The target is a cAMP phosphodiesterase from Cyanophyceae: MVGGTVAGFRPQGLVFVPRPFPARLAAVLVGTLSLAPLPSLAQAAAAAKPASMELMNDLSLAAAVNTCELAVESKVPVQSAVLSTAKAITYVVTSRYGGQIGNTTKLQPEQIANGAIIQTVARVKQGCYGKLNATDKKFVDEVMADFEKQVKAQGKKK

The starting binder is a 123-residue nanobody: EVQLVESGGGLVQPGGSLRLSCAASGFTFSIFIMSWVRQAPGKGLEWIGRIYGDGSTSYNPSLESLVTISRDNSKNTLYLQMNSLRAEDTATYYCARTFLLGGGNPLEDIAYWGQGTTVTVSS

Folding the sequences together gives this model.
Amino acid sequence: MVGGTVAGFRPQGLVFVPRPFPARLAAVLVGTLSLAPLPSLAQAAAAAKPASMELMNDLSLAAAVNTCELAVESKVPVQSAVLSTAKAITYVVTSRYGGQIGNTTKLQPEQIANGAIIQTVARVKQGCYGKLNATDKKFVDEVMADFEKQVKAQGKKK
Amino acid sequence: EVQLVESGGGLVQPGGSLRLSCAASGFTFSIFIMSWVRQAPGKGLEWIGRIYGDGSTSYNPSLESLVTISRDNSKNTLYLQMNSLRAEDTATYYCARTFLLGGGNPLEDIAYWGQGTTVTVSS
């Protein structure tokens, strides 16, 4: 990162103007195999594979770390931070992974967001819960209680 | 304590319209999937549709042209607008909160039920 590209892509050096990606340059690297037209790398990336559970675990971990930093350091409500990161995770899954996670069929964006809420909150409870204020603890407990109730209800049928 | 209180039911003539409301309390309304379900006399439960926290909806295809679900997260209120009502729309209408991971089987994903409000479509 530091050695080869624009050095100012850290958040505090950020200018809010998006830059074009050099997607056209990637097509040049394969010119020796065949002169037949190759699908563009953007189109190959659009042949989306489902998001792996490993990816979802990593995204929820990042979301939980961010949520804990905001809640403990900056007094941002956990609900606000979790909802924001759930939208970000949903964007990644829908735009890059066809709206699919593991072996699921295509999920609605809101289903993805709600799963991300639960994964993120579960990690917050295992992490910074003891440092949270009462309102934030209540929110975390509400989400986890809802999930536990669903698991019990479904386990009785199986 | 989760509470769901429906209102707006009553007698309406065929072809009429009705708007039902559901006042929610005891939980963080804005993040939960909400549903409307109805039960005609002597019949089973019929799922009408669901609405996600962001306001997006999914409907029972057989009812999609007749109903509109909306929510006001600032007022913790869920709405069902029904148009062109028929005698067969006579039912008790329930507000329901689904589990956060809802969206599978609509009726099996319901965690809490309201008491219901009765709509009678009759001349």
């Amino acid at each position: 990162m530091v050695g080869g590209t624009v050095a100012g892509f850290r958040p505090q050096g950020l200018v809010f103007v998006p830059r074009p990606f050099p997607a056209r340059l990637a097509a040049v690297l394969v010119g020796t195999l065949s002169l037949a037209p190759l699908p563009s790398l953007a189109q190959a990336a659009a042949a989306a594979k489902p998001a792996s559970m490993e990816l979802m675990n990593d995204l929820s971990l990042a979301a939980a770390v961010n949520t804990c930093e905001l809640a403990v350091e900056s007094k941002v409500p956990v609900q606000s931070a979790v909802l924001s990161t759930a939208k970000a995770i949903t964007y990644v899954v829908t735009s890059r992974y066809g709206g699919q996670i593991g072996n699921t069929t295509k999920l609605q964006p809101e289903q993805i967001a709600n799963g991300a809420i639960i994964q993120t909150v579960a990690r917050v409870k295992q992490g910074c819960y003891g440092k949270l204020n009462a309102t934030d603890k209540k929110f975390v407990d509400e989400v986890m209680a809802d999930f536990e109730k669903q698991v019990k209800a479904q386990g009785k049928k199986k | 304590e989760v509470q769901l209180v429906e209102s707006g039911g009553g007698l309406v003539q065929p072809g009429g319209s009705l708007r039902l409301s559901c006042a929610a309390s005891g939980f963080t309304f804005s993040i939960f999937i909400m549903s409307w379900v109805r039960q005609a006399p002597g019949k089973g439960l019929e799922w009408i549709g669901r609405i996600y926290g962001d306001g997006s909806t999914s409907y029972n295809p057989s009812l999609e042209s007749l109903v509109t679900i909306s929510r006001d997260n600032s007022k913790n209120t869920l709405y069902l607008q029904m148009n062109s009502l028929r005698a067969e729309d006579t039912a008790t209408y329930y507000c329901a909160r689904t589990f956060l991971l809802g969206g599978g089987n609509p009726l099996e994903d319901i965690a809490y039920w309201g008491q219901g409000t009765t709509v009678t479509v009759s001349s």

The site is a helical surface of the target, where hydrophobic Leu83, Ile117, Ile118, Phe139 and Phe147 lie among acidic Glu110, Glu142 and Asp146, polar Asn114 and Gln150, and basic Lys149. Residues are numbered sequentially along each chain, without an antibody numbering scheme. Every structure and binding effect here is a computed prediction, not a laboratory measurement.

## Round 1: F32Y/Y52S

What happens when F32Y/Y52S adds a hydroxyl in CDR1 and removes a ring from CDR2? Predicted binding is improved, and this becomes the working design. Phe32 lay against the target's Glu142 and Asp146; Tyr32 hydrogen bonds to Glu142. Ser52 gives up most of Tyr52's contact with target Glu110 and Gln111.

Around Glu110, the binder's Arg50 gains a salt bridge, its Ser56 loses a hydrogen bond, and its Asp54 no longer holds a like charge nearby. Better charge pairing may contribute, but neither mutation can take sole credit.

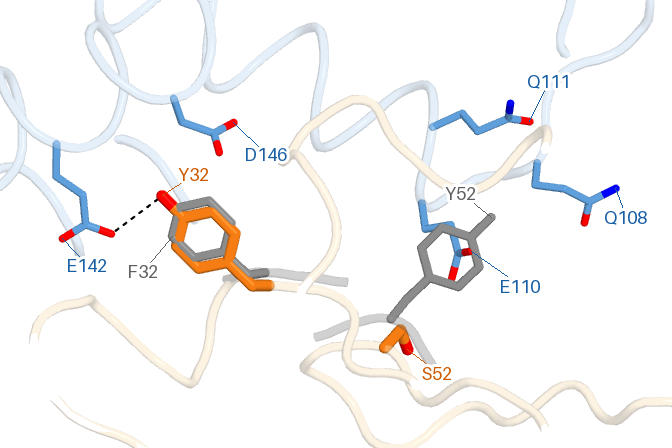
F32Y/Y52S, with old side chains gray, new ones orange, and target residues including Glu110, Gln111, Glu142 and Asp146 blue. In every panel, a dashed line is a polar contact in that particular model; only those that persist from model to model count as bonds in the text.

## Round 2: F99N/G102Y

Can CDR3 trade one ring for another through F99N/G102Y? The pair is predicted to impair binding severely. Phe99 rested on the target's Lys149 and Gln150, while Gly102 only grazed Gln150. The variant cannot be placed reliably, perhaps because it loses both ring packing and glycine's flexibility.

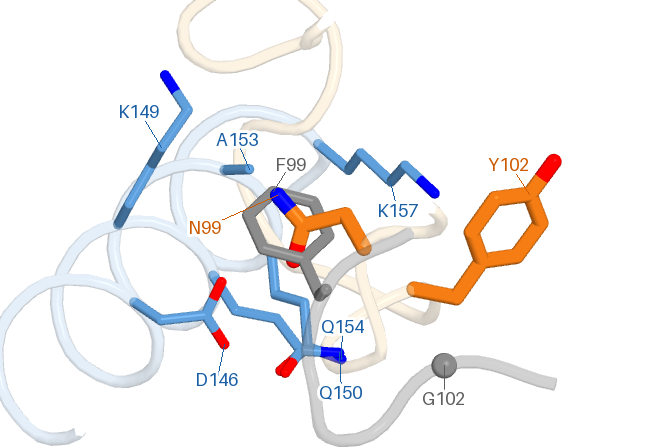
F99N/G102Y overlaid on the earlier pose, near target Lys149, Gln150 and Ala153.

## Round 3: F27K/L100K

How do two lysines, F27K/L100K, fare? Predicted binding is sharply reduced, with no dependable pose. Phe27 in CDR1 hardly touched the target, but Leu100 in CDR3 nestled against its Asn114, Ile117 and Ile118. Burying a charge there is probably costly, though either mutation could be responsible.

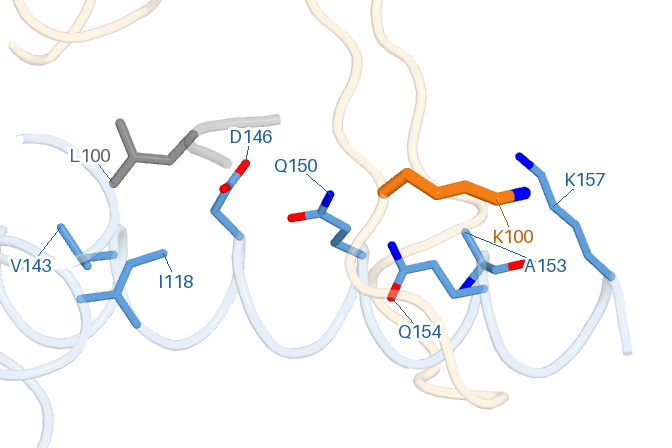
L100K overlaid on the earlier pose, near target Ile118, Val143 and Asp146.

## Round 4: I33A

What does trimming CDR1 with I33A do? Predicted binding is greatly improved, and Ala33 joins the working design. Ile33 pressed against the target's Glu110, which alanine scarcely reaches. A plausible reading is that the bulky, greasy side chain crowded a carboxylate better served by water or a positive partner.

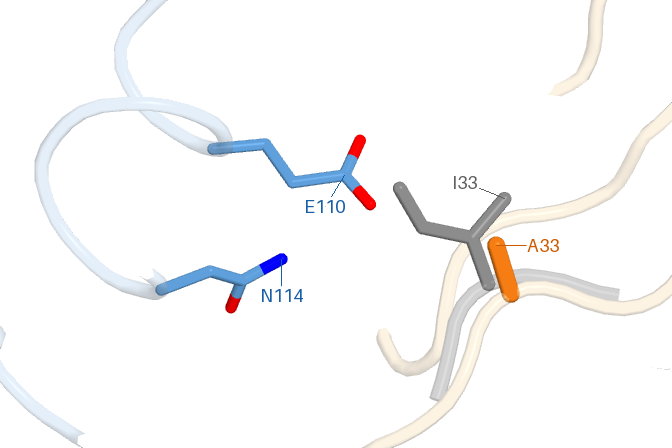
I33A beside target Glu110 and Asn114.

## Round 5: L100G

What if L100G removes a CDR3 side chain altogether? This is expected to hurt badly, and no reliable pose emerges. Leu100 combined packing on target Ile117 and Ile118 with backbone hydrogen bonds to Asn114 and Asp146. Glycine could in principle keep those bonds, so the leucine side chain probably anchors this stretch of loop.

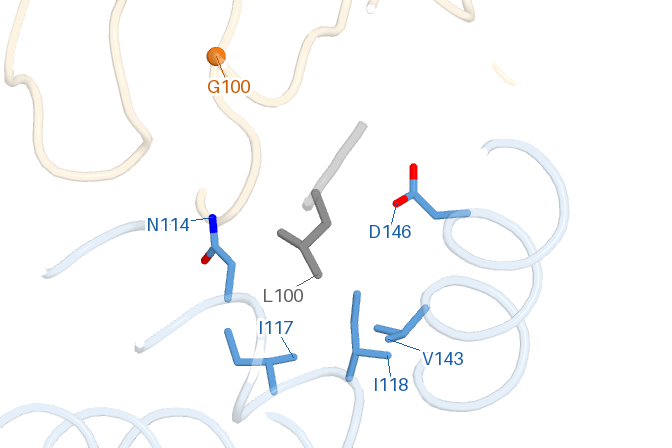
L100G overlaid on the earlier pose, with target Asn114, Ile117, Ile118 and Asp146.

## Round 6: F27Q

Does the polar substitution F27Q suit CDR1? Predicted binding is greatly reduced. Where Phe27 only brushed the target's Glu142, Gln27 contacts Lys138, Phe139 and Glu142, and the binder's Thr28 and Ser30 gain contacts too. However, its Tyr32 loses hold of Glu142, and its Leu100 loses the backbone bond to target Asp146. Phe27 may support a loop shape that matters more than the added contacts.

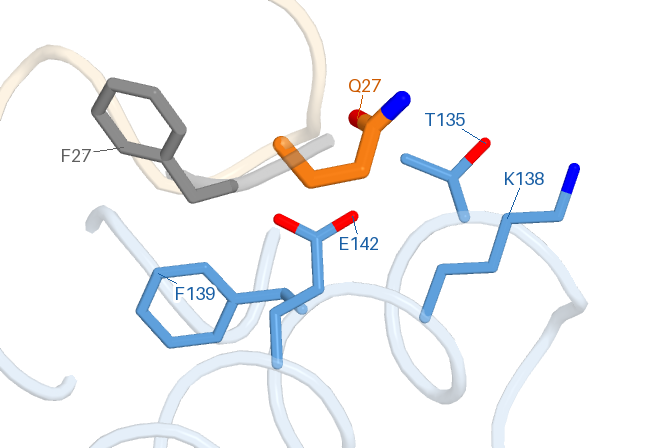
F27Q near target Lys138, Phe139 and Glu142, with the old binder overlaid on the new pose.

## Round 7: F99Y/L100Y

How about neighboring tyrosines, F99Y/L100Y? They are predicted to impair binding heavily, leaving the pose uncertain. Position 99 keeps the ring that lay on target Lys149 and Gln150, adding a hydroxyl. Tyr100 may be too large for leucine's place against target Ile117 and Ile118, but the two effects cannot be separated.

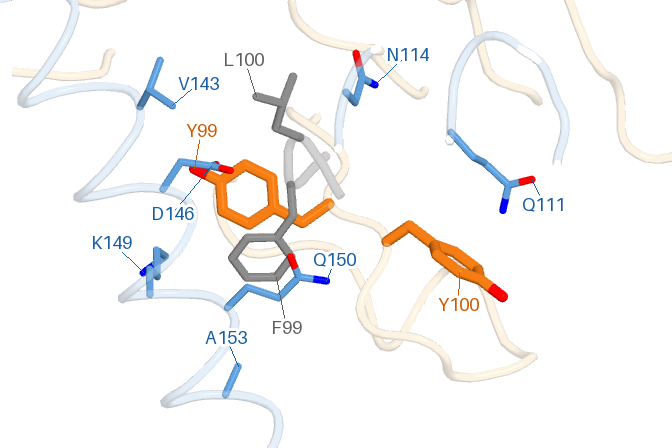
F99Y/L100Y overlaid on the earlier pose, near target Asn114, Asp146, Lys149 and Gln150.

## Round 8: G102D

Is there room in CDR3 for G102D? Predicted binding falls steeply. Gly102 made only glancing contact with target Gln150, and the variant has no trustworthy pose, so contacts explain little. The loop may need a backbone shape that favors glycine, which would also fit round 2.

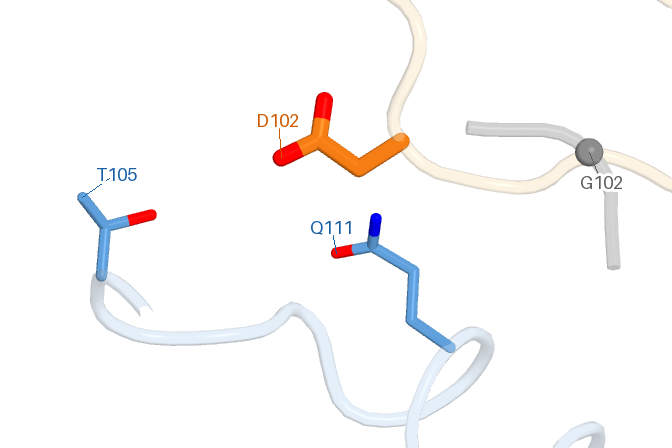
G102D overlaid on the earlier pose, near target Thr105 and Gln111.

## Round 9: F27L/Y32F

What comes of F27L/Y32F, which restores the starting residue at 32? Predicted binding is reduced. Leu27, like Phe27, hardly meets the target. Phe32 still lies against target Glu142 and Asp146 but lacks tyrosine's hydrogen bond. The pose shifts, and the binder's Leu100 trades packing on Ile117 for Asp146. The missing hydroxyl or altered loop support could be responsible.

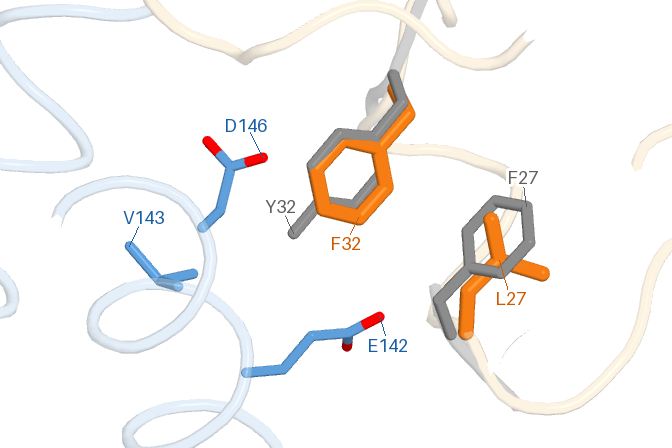
F27L/Y32F beside target Glu142, Val143 and Asp146.

## Round 10: T98H

Does T98H, near the start of CDR3, make a difference? It is predicted to improve binding and is carried forward. Both threonine and histidine only skim the target's Asp146, so direct contacts do not explain the gain. An effect on loop shape is possible.

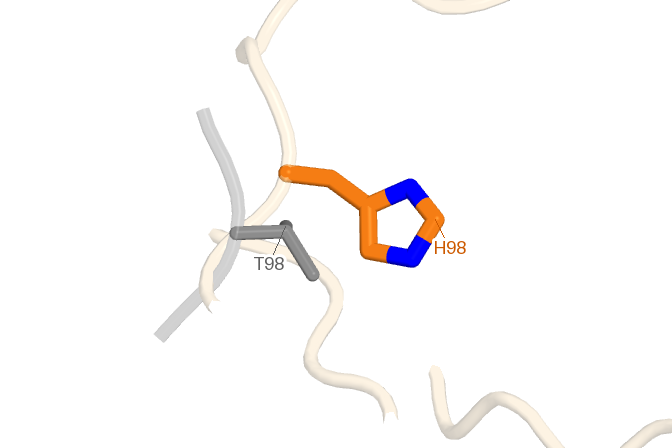
T98H, with no target residue close enough to be drawn.

## Round 11: S52R

Would more positive charge in CDR2, through S52R, be useful? It is expected to hurt. Arg52 forms a salt bridge with target Glu110, which Ser52 scarcely reached, but the binder's Arg50 loses its own. The mutation seems merely to swap partners while crowding two positive charges together.

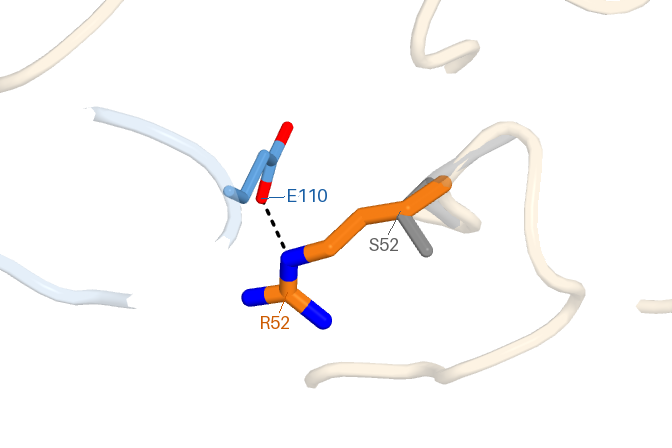
S52R beside target Glu110.

## Round 12: L100Y/L101F

Can aromatic rings replace two CDR3 leucines, as in L100Y/L101F? Predicted binding is strongly reduced, and no convincing pose is found. Leu100 sat against target Ile117 and Ile118, and Leu101 against Ile118 and Phe147. Rigid rings may fit this patch poorly. Tyr100 is shared with round 7, making it a suspect, though neither round isolates it.

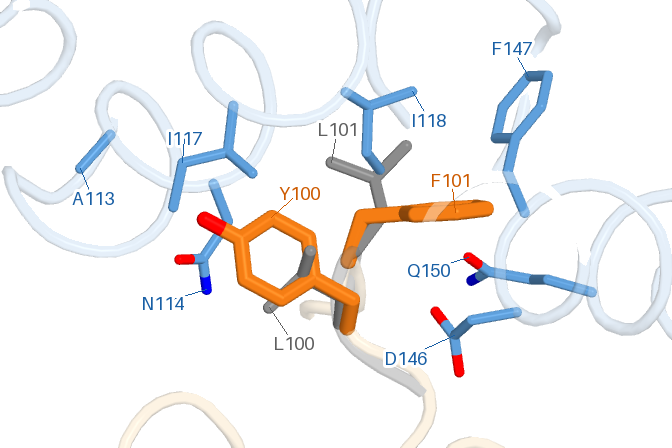
L100Y/L101F overlaid on the earlier pose, with target Ile117, Ile118 and Phe147.

## Round 13: R97F/Y112W

What about changing both ends of CDR3 with R97F/Y112W? The combination is expected to hurt greatly, and its placement is uncertain. Phenylalanine cannot replace Arg97's salt bridge to target Asp146, and tryptophan adds bulk where Tyr112 leaned on target Lys149. The lost charge pair is a likely contributor, but is not tested alone.

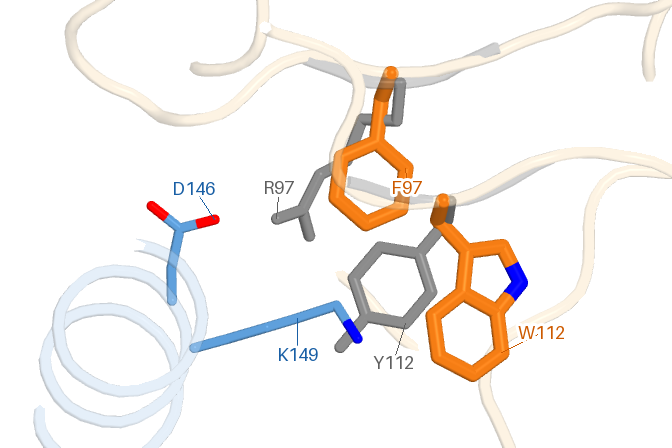
R97F/Y112W overlaid on the earlier pose, beside target Asp146 and Lys149.

## Round 14: G103T

How does CDR3 respond to G103T? Predicted binding is essentially unchanged, and the working design keeps glycine. Gly103 grazed target Gln111, while Thr103 grazes Gln150 and Gln154. With so little contact either way, this position appears to have room to spare.

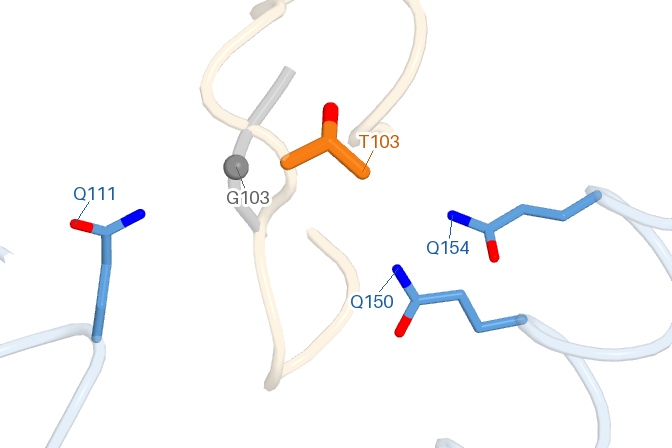
G103T near target Gln111, Gln150 and Gln154.

## Round 15: Y32N

Could a smaller polar residue serve in CDR1, through Y32N? It is predicted to impair binding severely, with no reliable pose. Tyr32 both hydrogen bonded to target Glu142 and lay against Glu142 and Asp146. Asparagine can donate a hydrogen bond but probably lacks the reach and flat surface to do both jobs.

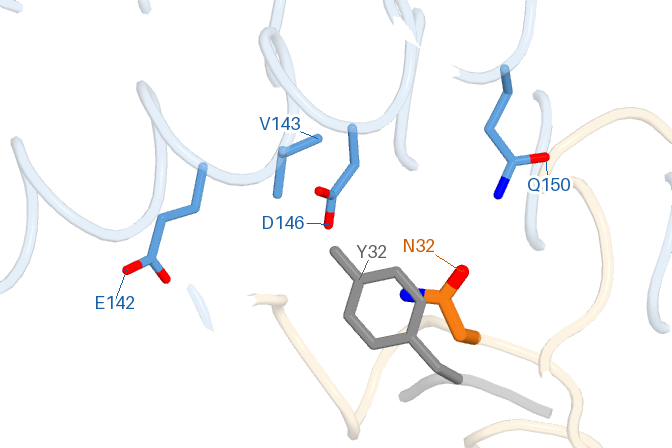
Y32N near target Glu142, Val143 and Asp146.

## Round 16: L101G

What follows when L101G strips away a CDR3 side chain? Predicted binding is about the same, and Leu101 stays. The leucine packed against target Ile118 and Phe147 and made a backbone hydrogen bond to Gln150; glycine keeps only faint contacts. The pose shifts, and the binder's Ala111 leaves target Lys149. The contacts do not explain why these losses cost so little.

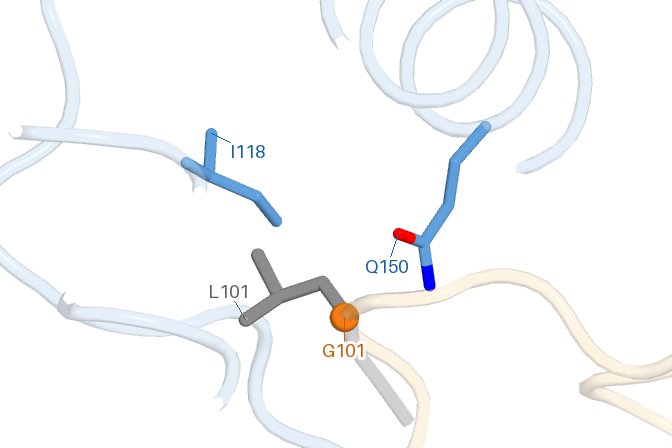
L101G near target Ile118 and Gln150, with the old binder overlaid on the new pose.

## Round 17: T28D

Does CDR1 accommodate an acid through T28D? Predicted binding drops sharply, and the pose becomes uncertain. Thr28 touched target Phe139 and hydrogen bonded to Glu142 through both backbone and side chain. Aspartate replaces a hydroxyl donor with a negative charge, which likely repels that glutamate.

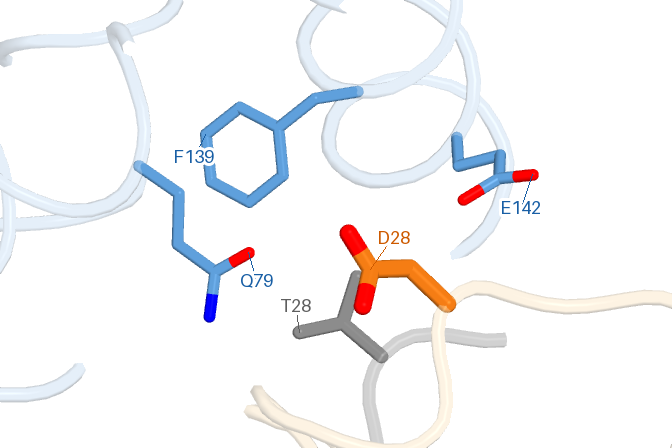
T28D near target Gln79, Phe139 and Glu142.

## Round 18: R50H

Can histidine stand in for arginine in CDR2, as R50H? Predicted binding is reduced, so Arg50 stays. Its salt bridge to target Glu110 disappears, and His50 finds no lasting contact, probably because it is shorter and mostly uncharged.

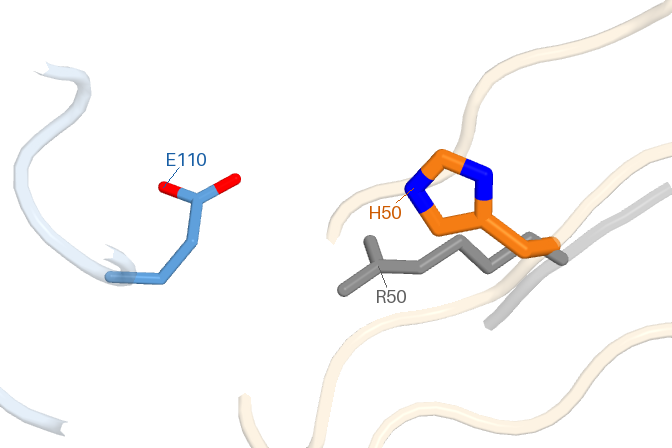
R50H with target Glu110.

## What this target wants

The best design of the series carries F32Y/I33A/Y52S/T98H. Its predicted binding is greatly improved over the start, and its interface is modelled with confidence.

Its sequence is: EVQLVESGGGLVQPGGSLRLSCAASGFTFSIYAMSWVRQAPGKGLEWIGRISGDGSTSYNPSLESLVTISRDNSKNTLYLQMNSLRAEDTATYYCARHFLLGGGNPLEDIAYWGQGTTVTVSS

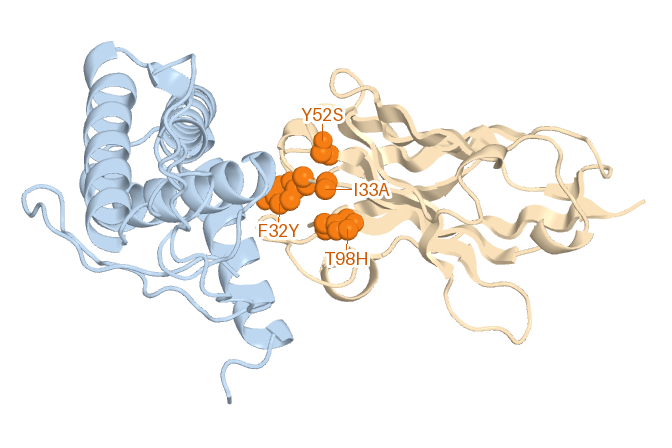
The whole final complex, with the target pale blue, the binder pale orange, and side chains that differ from the start as orange spheres.

The predictions favor a binder with a hydrophobic anchor and a partner for each of the site's acids. The anchor is Leu100, set against target Ile117 and Ile118, with backbone bonds to Asn114 and Asp146. The binder's Thr28 and Tyr32 offer hydroxyls to Glu142, while its Arg50 pairs with Glu110. Its Arg97 pairs with Asp146, and its Phe99 and Tyr112 lay rings on Lys149, although the evidence for these three comes only from paired mutations.

Around that core, the predictions favor small residues at binder positions 33 and 52, along with Phe27, His98 and Gly102, which may matter through loop shape. Positions 101 and 103 each tolerate the single substitution tried. The changes to avoid are an acid at 28 or 102, bulk or a competing arginine near target Glu110, a short polar side chain at 32, and loss of the leucine at 100.